The binder covers a patch of helix and loop on the toxin-binding domain of an Xre/MbcA/ParS-like antitoxin from Vibrionaceae. The surface takes in the sides of neighbouring helices, a lysine-bearing loop and the C-terminal tail.

Target: MNEQLDAEIKSRLMAIFNDEALCDEWLSNSKKPLGGVSPLEALKRADGKAKVLEMIARIETGDFS

The binder is an antibody Fv, and it starts as: VH: QVQLQQSGPRLVRPSQTLSLTCAISGDSVNIGLMAWSWIRQSPSRGLEWLGRTYLASGWINKYAVSVESRITVNPDTSRNQFTLQLNSVTPEDTALYYCAREDAFSRGQGGFDYWGQGTLVTVSS VL: QSALTQPASVSGSPGQSITISCTGTSSDDERYEYFHWYQQHPDKAPKVLLYENDERASGVSSRFSGSKSGNTASLTISGLQAEDQADYHCQSYASGGRAVFGGGTKLTVL

A model of the two together, with the target as the first chain:
Amino acid sequence: MNEQLDAEIKSRLMAIFNDEALCDEWLSNSKKPLGGVSPLEALKRADGKAKVLEMIARIETGDFS
Amino acid sequence: QVQLQQSGPRLVRPSQTLSLTCAISGDSVNIGLMAWSWIRQSPSRGLEWLGRTYLASGWINKYAVSVESRITVNPDTSRNQFTLQLNSVTPEDTALYYCAREDAFSRGQGGFDYWGQGTLVTVSS
Amino acid sequence: QSALTQPASVSGSPGQSITISCTGTSSDDERYEYFHWYQQHPDKAPKVLLYENDERASGVSSRFSGSKSGNTASLTISGLQAEDQADYHCQSYASGGRAVFGGGTKLTVL
Repeated sequence: MNEQLDAEIKSRLMAIFNDEALCDEWLSNSKKPLGGVSPLEALKRADGKAKVLEMIARIETGDFS
Repeated sequence: QVQLQQSGPRLVRPSQTLSLTCAISGDSVNIGLMAWSWIRQSPSRGLEWLGRTYLASGWINKYAVSVESRITVNPDTSRNQFTLQLNSVTPEDTALYYCAREDAFSRGQGGFDYWGQGTLVTVSS
Repeated sequence: QSALTQPASVSGSPGQSITISCTGTSSDDERYEYFHWYQQHPDKAPKVLLYENDERASGVSSRFSGSKSGNTASLTISGLQAEDQADYHCQSYASGGRAVFGGGTKLTVL
């Protein structure tokens, strides 16, 4: 995973996927809830961290959308 | 290639427990990337999602409201499979039962990309 | 929990285009954002066609396309072929992440 990535995001993704390559795949793929950009691209926006954390929380709780 | 192979009895008596097994090849049940679901199909109700299990920071289950008091879905990591238990069955539980892999986590696609072959379960005295 | 409503049947002739709708009911004020579509031939398990309204699954013909407006998703099959005769199911997620299927649509190719 990118060394510049927020520590909370790194930690929670590793707890979900237990594999750095899978975490990197998730972070690099475009997501419709993010307007068709990847989580890595969304994190460059002012509201990007909050949106990425919401997606992670949905995985953790089973709240699919 | 991912394949889901179902097994279990096809005739169950009312008030007994329906138990089905779904064996996974080409993927692992204990990887947090996918979820593992049971779905049934009947002429009167169509396709009906029953529940799922998946691994995040621990094993998480979600169940359909209609069966949540009677259903358990369990992973078996040593055999790379997952099971359905549906307690106290009635003839209304007669249906074609499928297991399926649910791809809602990995790429944000959602949906059920691989399905088992189906098991027709009849609940009759 | 809200049901997804599909027409019971649709028909079309070879070479034509048809559209199958899937509407989330508003009985619980639920908003359905992302719809998935499955094709099911007789005595076969469903096979995924589209993810997230419009993303074709691997190996699915470009004759299959999808869209969404509000709580209504649409599956369009262009250049209709005899092999397209099947049942079609839509699916989405209700609150709490519970999967919900439509009642299914039987497509007849005449």

All the structures and binding outcomes here are computed predictions, and none has been measured. Binder residues are marked HC or LC for the heavy and light chains, while unmarked residues belong to the target. Numbering runs sequentially along each chain and follows no antibody scheme.

The first variant is HC Y54T, in CDR-H2, where the tyrosine lies against Gly62 and hydrogen-bonds to the backbone of Ile59 and Gly62. The sequence containing this swap is predicted to bind about as tightly as the start. Threonine makes no lasting contact, but HC Ala35 now meets Phe64 and HC Ile60 meets Thr61, which may offset the loss. The start remains the running best.

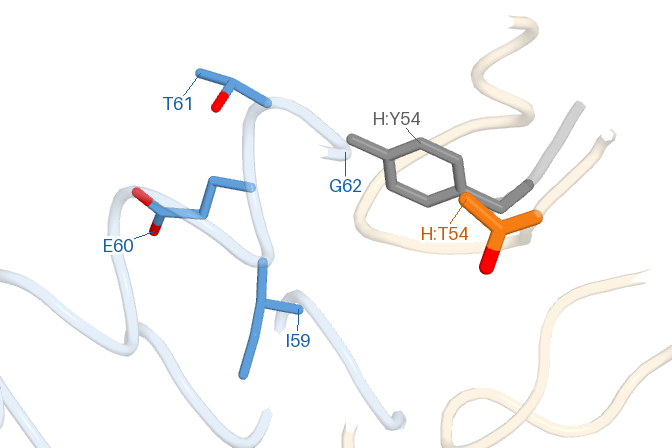
HC Y54T beside target residues Ile59 to Gly62, with the old side chain gray, the new one orange and the target's residues blue. Throughout, dashed lines are the polar contacts of just the one model drawn; the text follows the consensus of the predictions, so the two can differ.

HC F105Y adds a hydroxyl to a CDR-H3 residue that rests on Ile59 and Phe64 and makes a backbone hydrogen bond to Trp26. Modelled recognition of the target is intact but no better. Tyrosine keeps all these contacts, so the shared ring and backbone probably do the work.

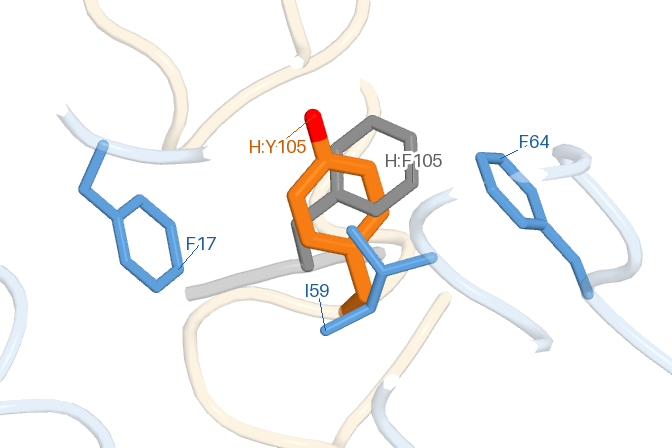
HC F105Y with target Phe17, Ile59 and Phe64.

In CDR-H1, HC I31F replaces an isoleucine that leans on Leu22. Predicted affinity shows no real departure from the running best. Phenylalanine touches the same leucine and finds no other partner for its extra bulk.

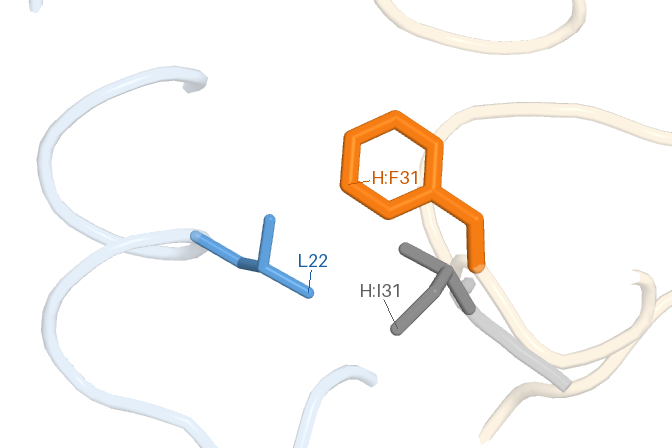
HC I31F beside target Leu22, with the old binder laid onto the new pose.

HC S106Y enlarges a CDR-H3 serine that holds Lys31 through a backbone hydrogen bond. In the model, this variant looks like neither a better nor a worse binder than the running best. Tyrosine keeps that bond, contacts Glu25 and Asn29, and hydrogen-bonds to the latter, while LC Tyr93 reaches Ser65. These polar partners are also content in water, which may be why covering them earns nothing.

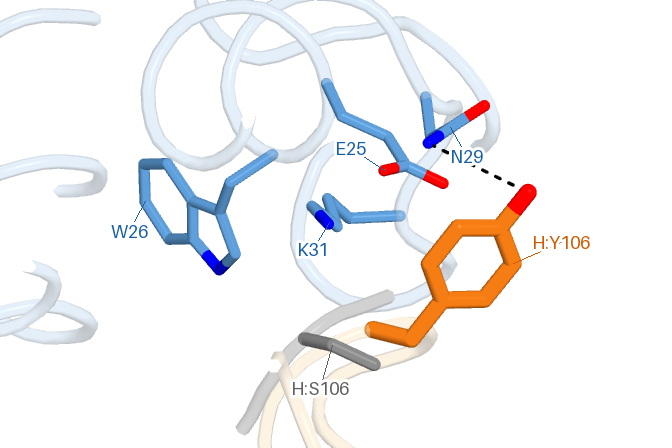
HC S106Y with target Glu25, Trp26, Asn29 and Lys31.

HC L33M changes a CDR-H1 leucine seated against Phe17 and Leu22. The sequence containing it is predicted to bind more tightly, and it becomes the running best. Methionine retains both partners and extends to Glu25, while HC Ala35 picks up Phe64 and LC Tyr93 picks up Ser65. A longer, unbranched side chain plausibly adapts better to this largely hydrophobic surface.

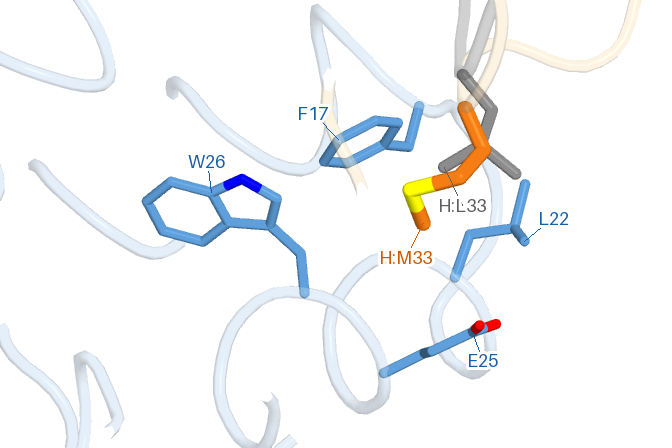
HC L33M among target Phe17, Leu22, Glu25 and Trp26.

On that background, HC I31T alters the isoleucine next to Leu22. Predicted recognition is poorer, so isoleucine stays. Threonine only grazes the leucine, and elsewhere LC Glu55 leaves Lys32 as HC Phe105 gains Phe17. Since phenylalanine is tolerated here, the position seems to need enough nonpolar surface more than any particular shape.

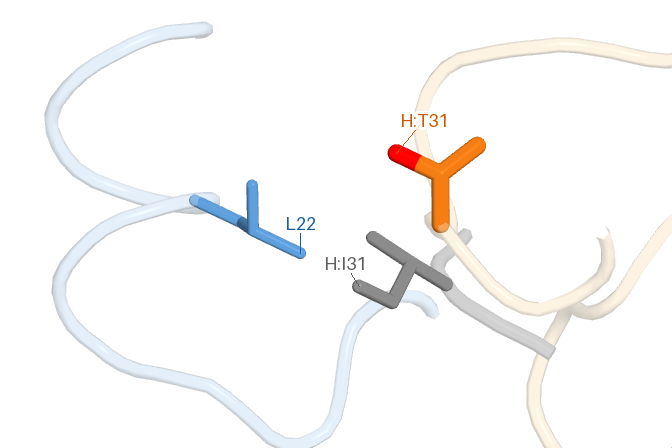
HC I31T next to target Leu22.

LC Y93I replaces the CDR-L3 tyrosine that lies along Phe64 and Ser65. Computed affinity is level with the running best, which is kept. Isoleucine covers both tail residues, although HC Ala35 and HC Glu102 lose Phe64 and LC Glu55 loses Lys32. An aliphatic side chain apparently serves as well as the ring.

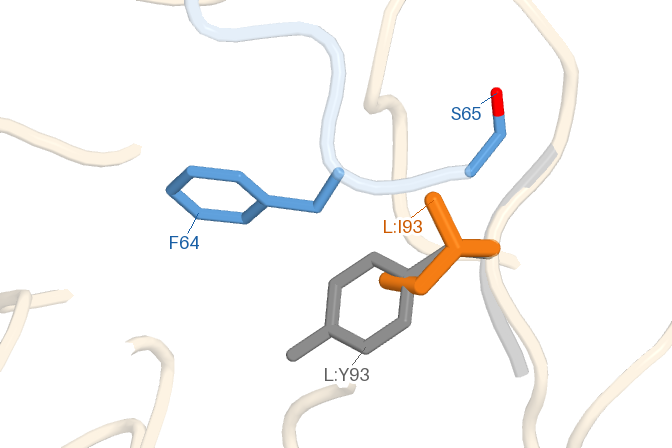
LC Y93I with target Phe64 and Ser65.

HC Y54H revisits the tyrosine that bonds to the backbone of Ile59 and Gly62 and now touches both Gly62 and Phe64. The modelled variant looks no stronger or weaker as a binder, and tyrosine stays. Histidine preserves the Ile59 bond and the Phe64 contact but gives up Gly62, while HC Lys62 bonds to the backbone of Thr61. As with threonine, neighbours may make up the difference.

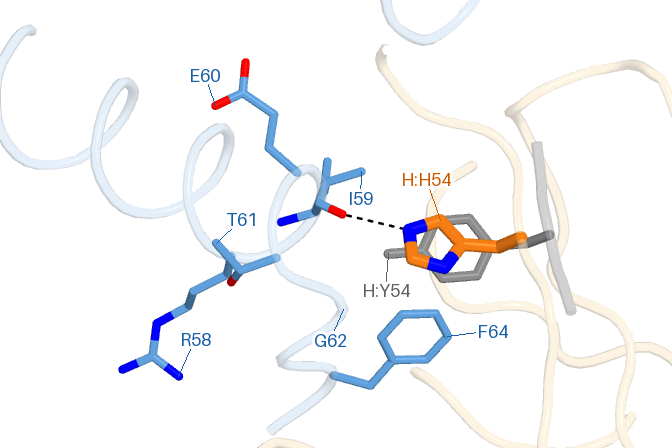
HC Y54H alongside target Arg58 to Gly62 and Phe64.

LC Y34A removes a CDR-L1 ring that sits against Lys32 and Pro33. This sequence is predicted to bind more loosely. Alanine has no stable contact with the target, and a new contact between HC Phe105 and Phe17 does not rescue it. The likely loss is the flat aromatic face, a good partner for proline and for the methylenes of lysine.

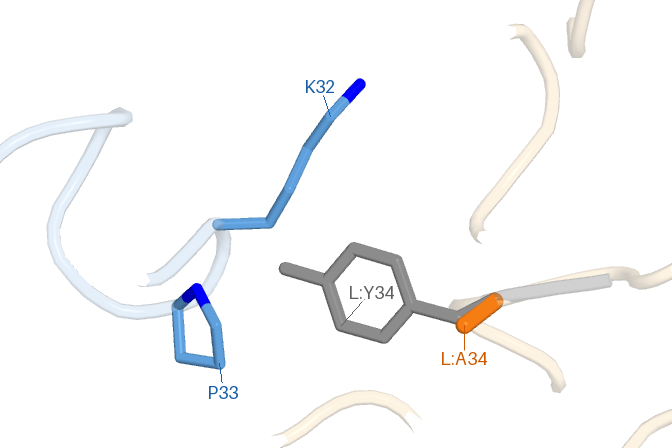
LC Y34A by target Lys32 and Pro33.

HC A35Y puts a ring on a CDR-H1 alanine that touches Phe64. Recognition in the model is far poorer. Tyrosine contacts Gly62 and Phe64 and bonds to the Ile59 backbone, but HC Met33 loses Glu25, HC Tyr54 loses Phe64 and HC Ala56 loses Ile16. It probably makes its own contacts by crowding its neighbours out of theirs.

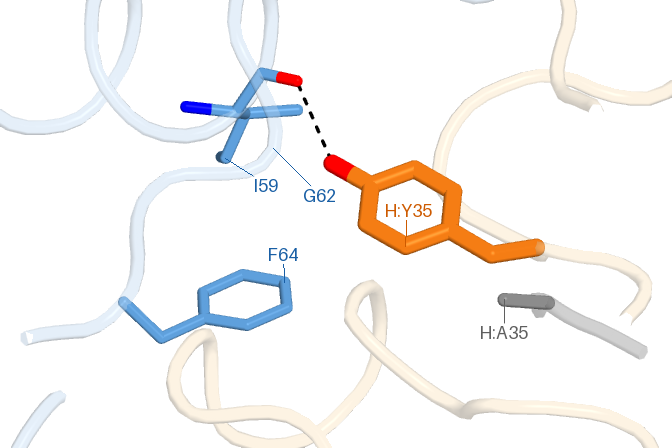
HC A35Y with target Ile59, Gly62 and Phe64.

HC E102T changes a CDR-H3 glutamate that also borders Phe64. Predicted affinity improves over the running best, and the swap is carried forward with HC L33M. Threonine still touches Phe64, and a small, neutral side chain is presumably easier to bury beside that ring than a carboxylate.

The surroundings adjust too, which may contribute. HC Met33 trades Leu22 and Glu25 for Ile59, HC Arg52 takes over the Gly62 backbone bond from HC Tyr54, and HC Ile60 meets Thr61.

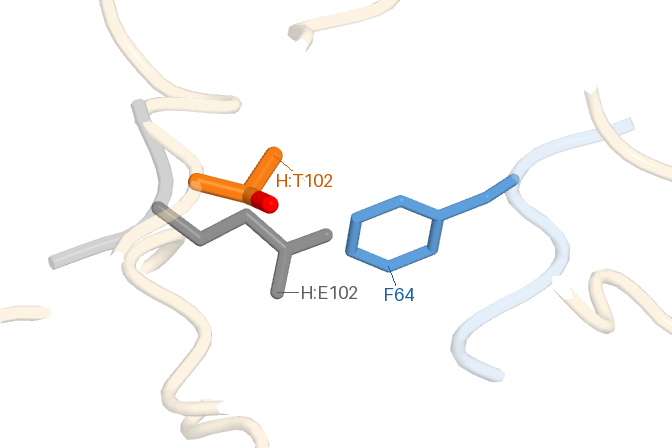
HC E102T beside target Phe64.

LC Y34G takes the whole side chain from the tyrosine against Lys32 and Pro33. The variant is expected to be a worse binder than the new running best. Glycine holds neither residue, and HC Phe105 shifts from Phe17, Glu25 and Trp26 toward Ile59 and Phe64, gaining a backbone bond to Trp26. Read alongside the alanine variant, this points to the missing ring as the cause.

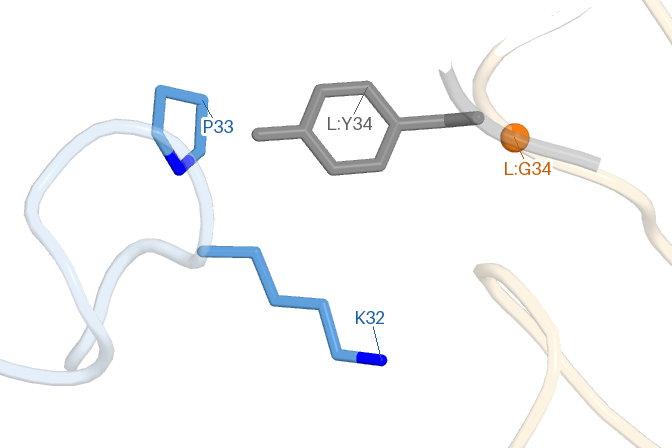
LC Y34G with target Lys32 and Pro33.

LC G97R adds a long, charged side chain where a CDR-L3 glycine only brushes Asp63, Phe64 and Ser65. The resulting sequence binds more loosely in the prediction. Arginine lies against Asp63 and forms a salt bridge with it, so the contacts do not explain the decline. Desolvating the charges, or losing glycine's backbone freedom, may cost more than the bridge returns.

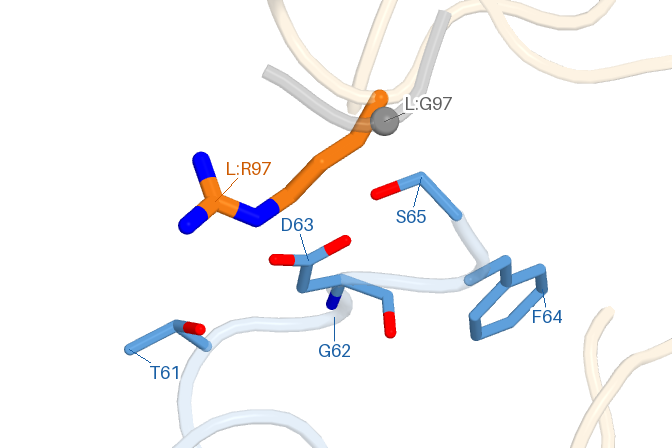
LC G97R along the target's tail, Thr61 to Ser65.

HC I60F replaces the CDR-H2 isoleucine now resting on Thr61. Computed recognition is poorer. The ring contacts Glu60 instead, and the compact isoleucine may simply fit this helix end better.

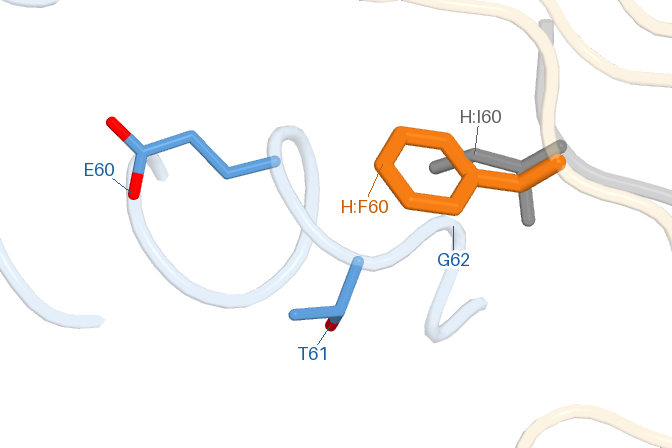
HC I60F near target Glu60, Thr61 and Gly62.

LC D54Q neutralizes the CDR-L2 aspartate that forms a salt bridge with Lys32. Predicted affinity declines steeply from the running best. Glutamine finds no steady partner. Elsewhere, HC Tyr54 meets Ile59, and HC Phe105 exchanges its packing against Phe17, Glu25 and Trp26 for Arg58 and a backbone bond to Trp26. The lost charge pair is the simplest explanation, since an amide cannot balance lysine's positive charge.

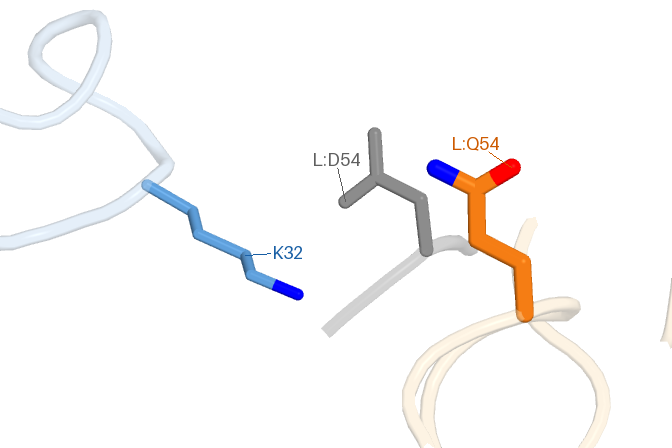
LC D54Q opposite target Lys32.

HC S106N changes a serine that, in the running best, only skims Ser30 and Lys31. The sequence containing it is predicted to bind more tightly and becomes the running best. Asparagine settles against Trp26 and restores the backbone bond to Lys31. Next door, HC Phe105 returns to Ile59 and Phe64 and regains its backbone bond to Trp26.

The same shift accompanies LC Y34G, so it does not guarantee a gain. Asparagine's own fit against Trp26 may matter, as tyrosine makes no such contact, though that swap is tested on an earlier background.

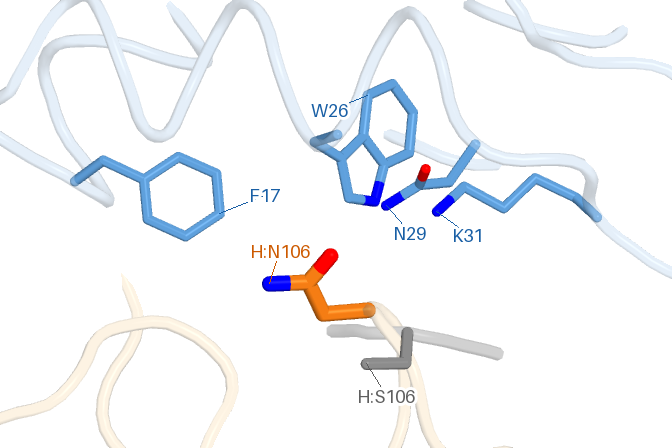
HC S106N with target Phe17, Trp26, Asn29 and Lys31.

HC A35L enlarges the alanine touching Phe64, this time with an aliphatic group. In the model it looks like a far worse binder than the running best. Leucine still meets Phe64, but HC Phe105 loses Ile59, HC Ala56 loses Glu60, and other contacts around CDR-H2 reshuffle. With tyrosine and leucine both so costly, lack of room is the probable reason.

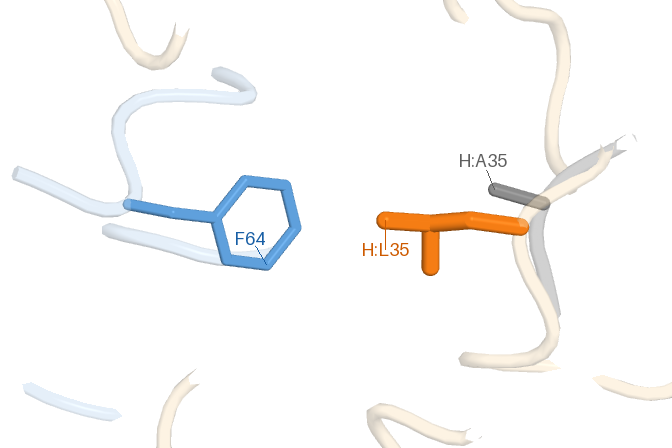
HC A35L against target Phe64.

HC A56M lengthens a CDR-H2 alanine that touches Glu60. This sequence is predicted to bind much more loosely. Methionine reaches Ile16 and Ile59 as well as Glu60, and new contacts appear elsewhere with Phe17, Asn29 and Pro33. However, HC Met33 and HC Asn106 both lose Trp26, and HC Ser57 loses Ala15. The added bulk may lever the binder out of its better seating.

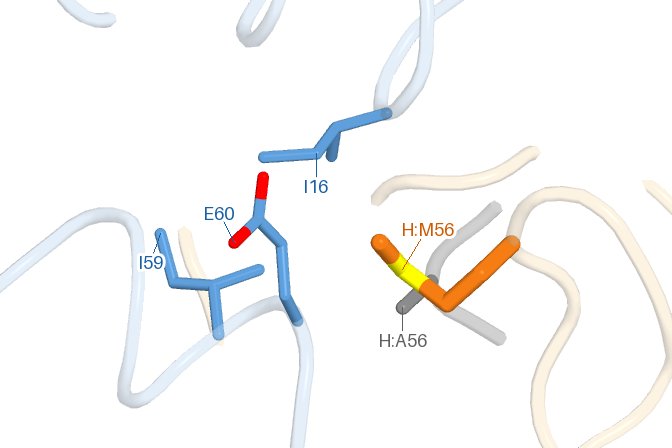
HC A56M with target Ile16, Ile59 and Glu60.

The best design overall carries HC L33M + E102T + S106N. It is predicted to bind far better than the start, and its interface is modelled with confidence.

Its sequence is: VH: QVQLQQSGPRLVRPSQTLSLTCAISGDSVNIGMMAWSWIRQSPSRGLEWLGRTYLASGWINKYAVSVESRITVNPDTSRNQFTLQLNSVTPEDTALYYCARTDAFNRGQGGFDYWGQGTLVTVSS VL: QSALTQPASVSGSPGQSITISCTGTSSDDERYEYFHWYQQHPDKAPKVLLYENDERASGVSSRFSGSKSGNTASLTISGLQAEDQADYHCQSYASGGRAVFGGGTKLTVL

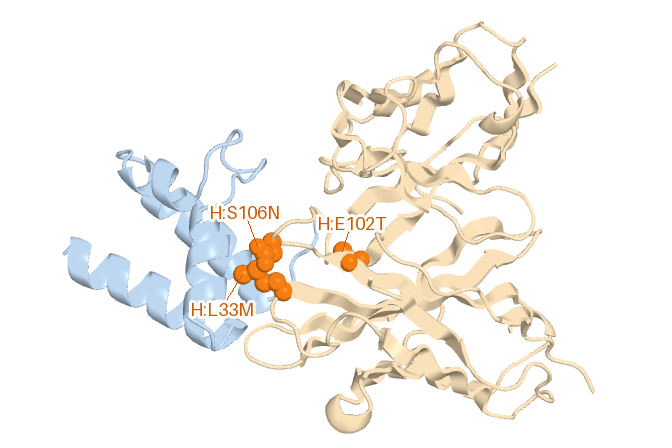
The whole final complex, with the target pale blue, the binder pale orange and the side chains that differ from the start as orange spheres.

The predictions favor a binder that surrounds the target's Phe64 closely without crowding it. HC Ala35, HC Arg52, HC Tyr54, HC Thr102, HC Ala104, HC Phe105 and LC Tyr93 all meet that residue. HC 35 should stay small, and HC 102 does better with neutral threonine than with glutamate. There is some latitude at HC 54, HC 105 and LC 93, where the swaps tried change little.

Over the helices, the predictions favor a flexible methionine at HC 33, which ends up against Ile16, Phe17, Trp26 and Ile59, and a sizeable hydrophobic residue at HC 31. Asparagine suits HC 106, with backbone bonds from this part of CDR-H3 to Trp26 and Lys31. At Lys32, they favor a negative charge from LC Asp54 together with the ring of LC Tyr34.

The largest predicted penalties come from adding bulk at HC 35 or HC 56 and from removing the charge at LC 54. It is also best to avoid trimming LC 34, or placing threonine at HC 31, phenylalanine at HC 60 or arginine at LC 97. On this surface, a larger side chain that makes extra contacts often brings no predicted gain, especially when its neighbours lose theirs.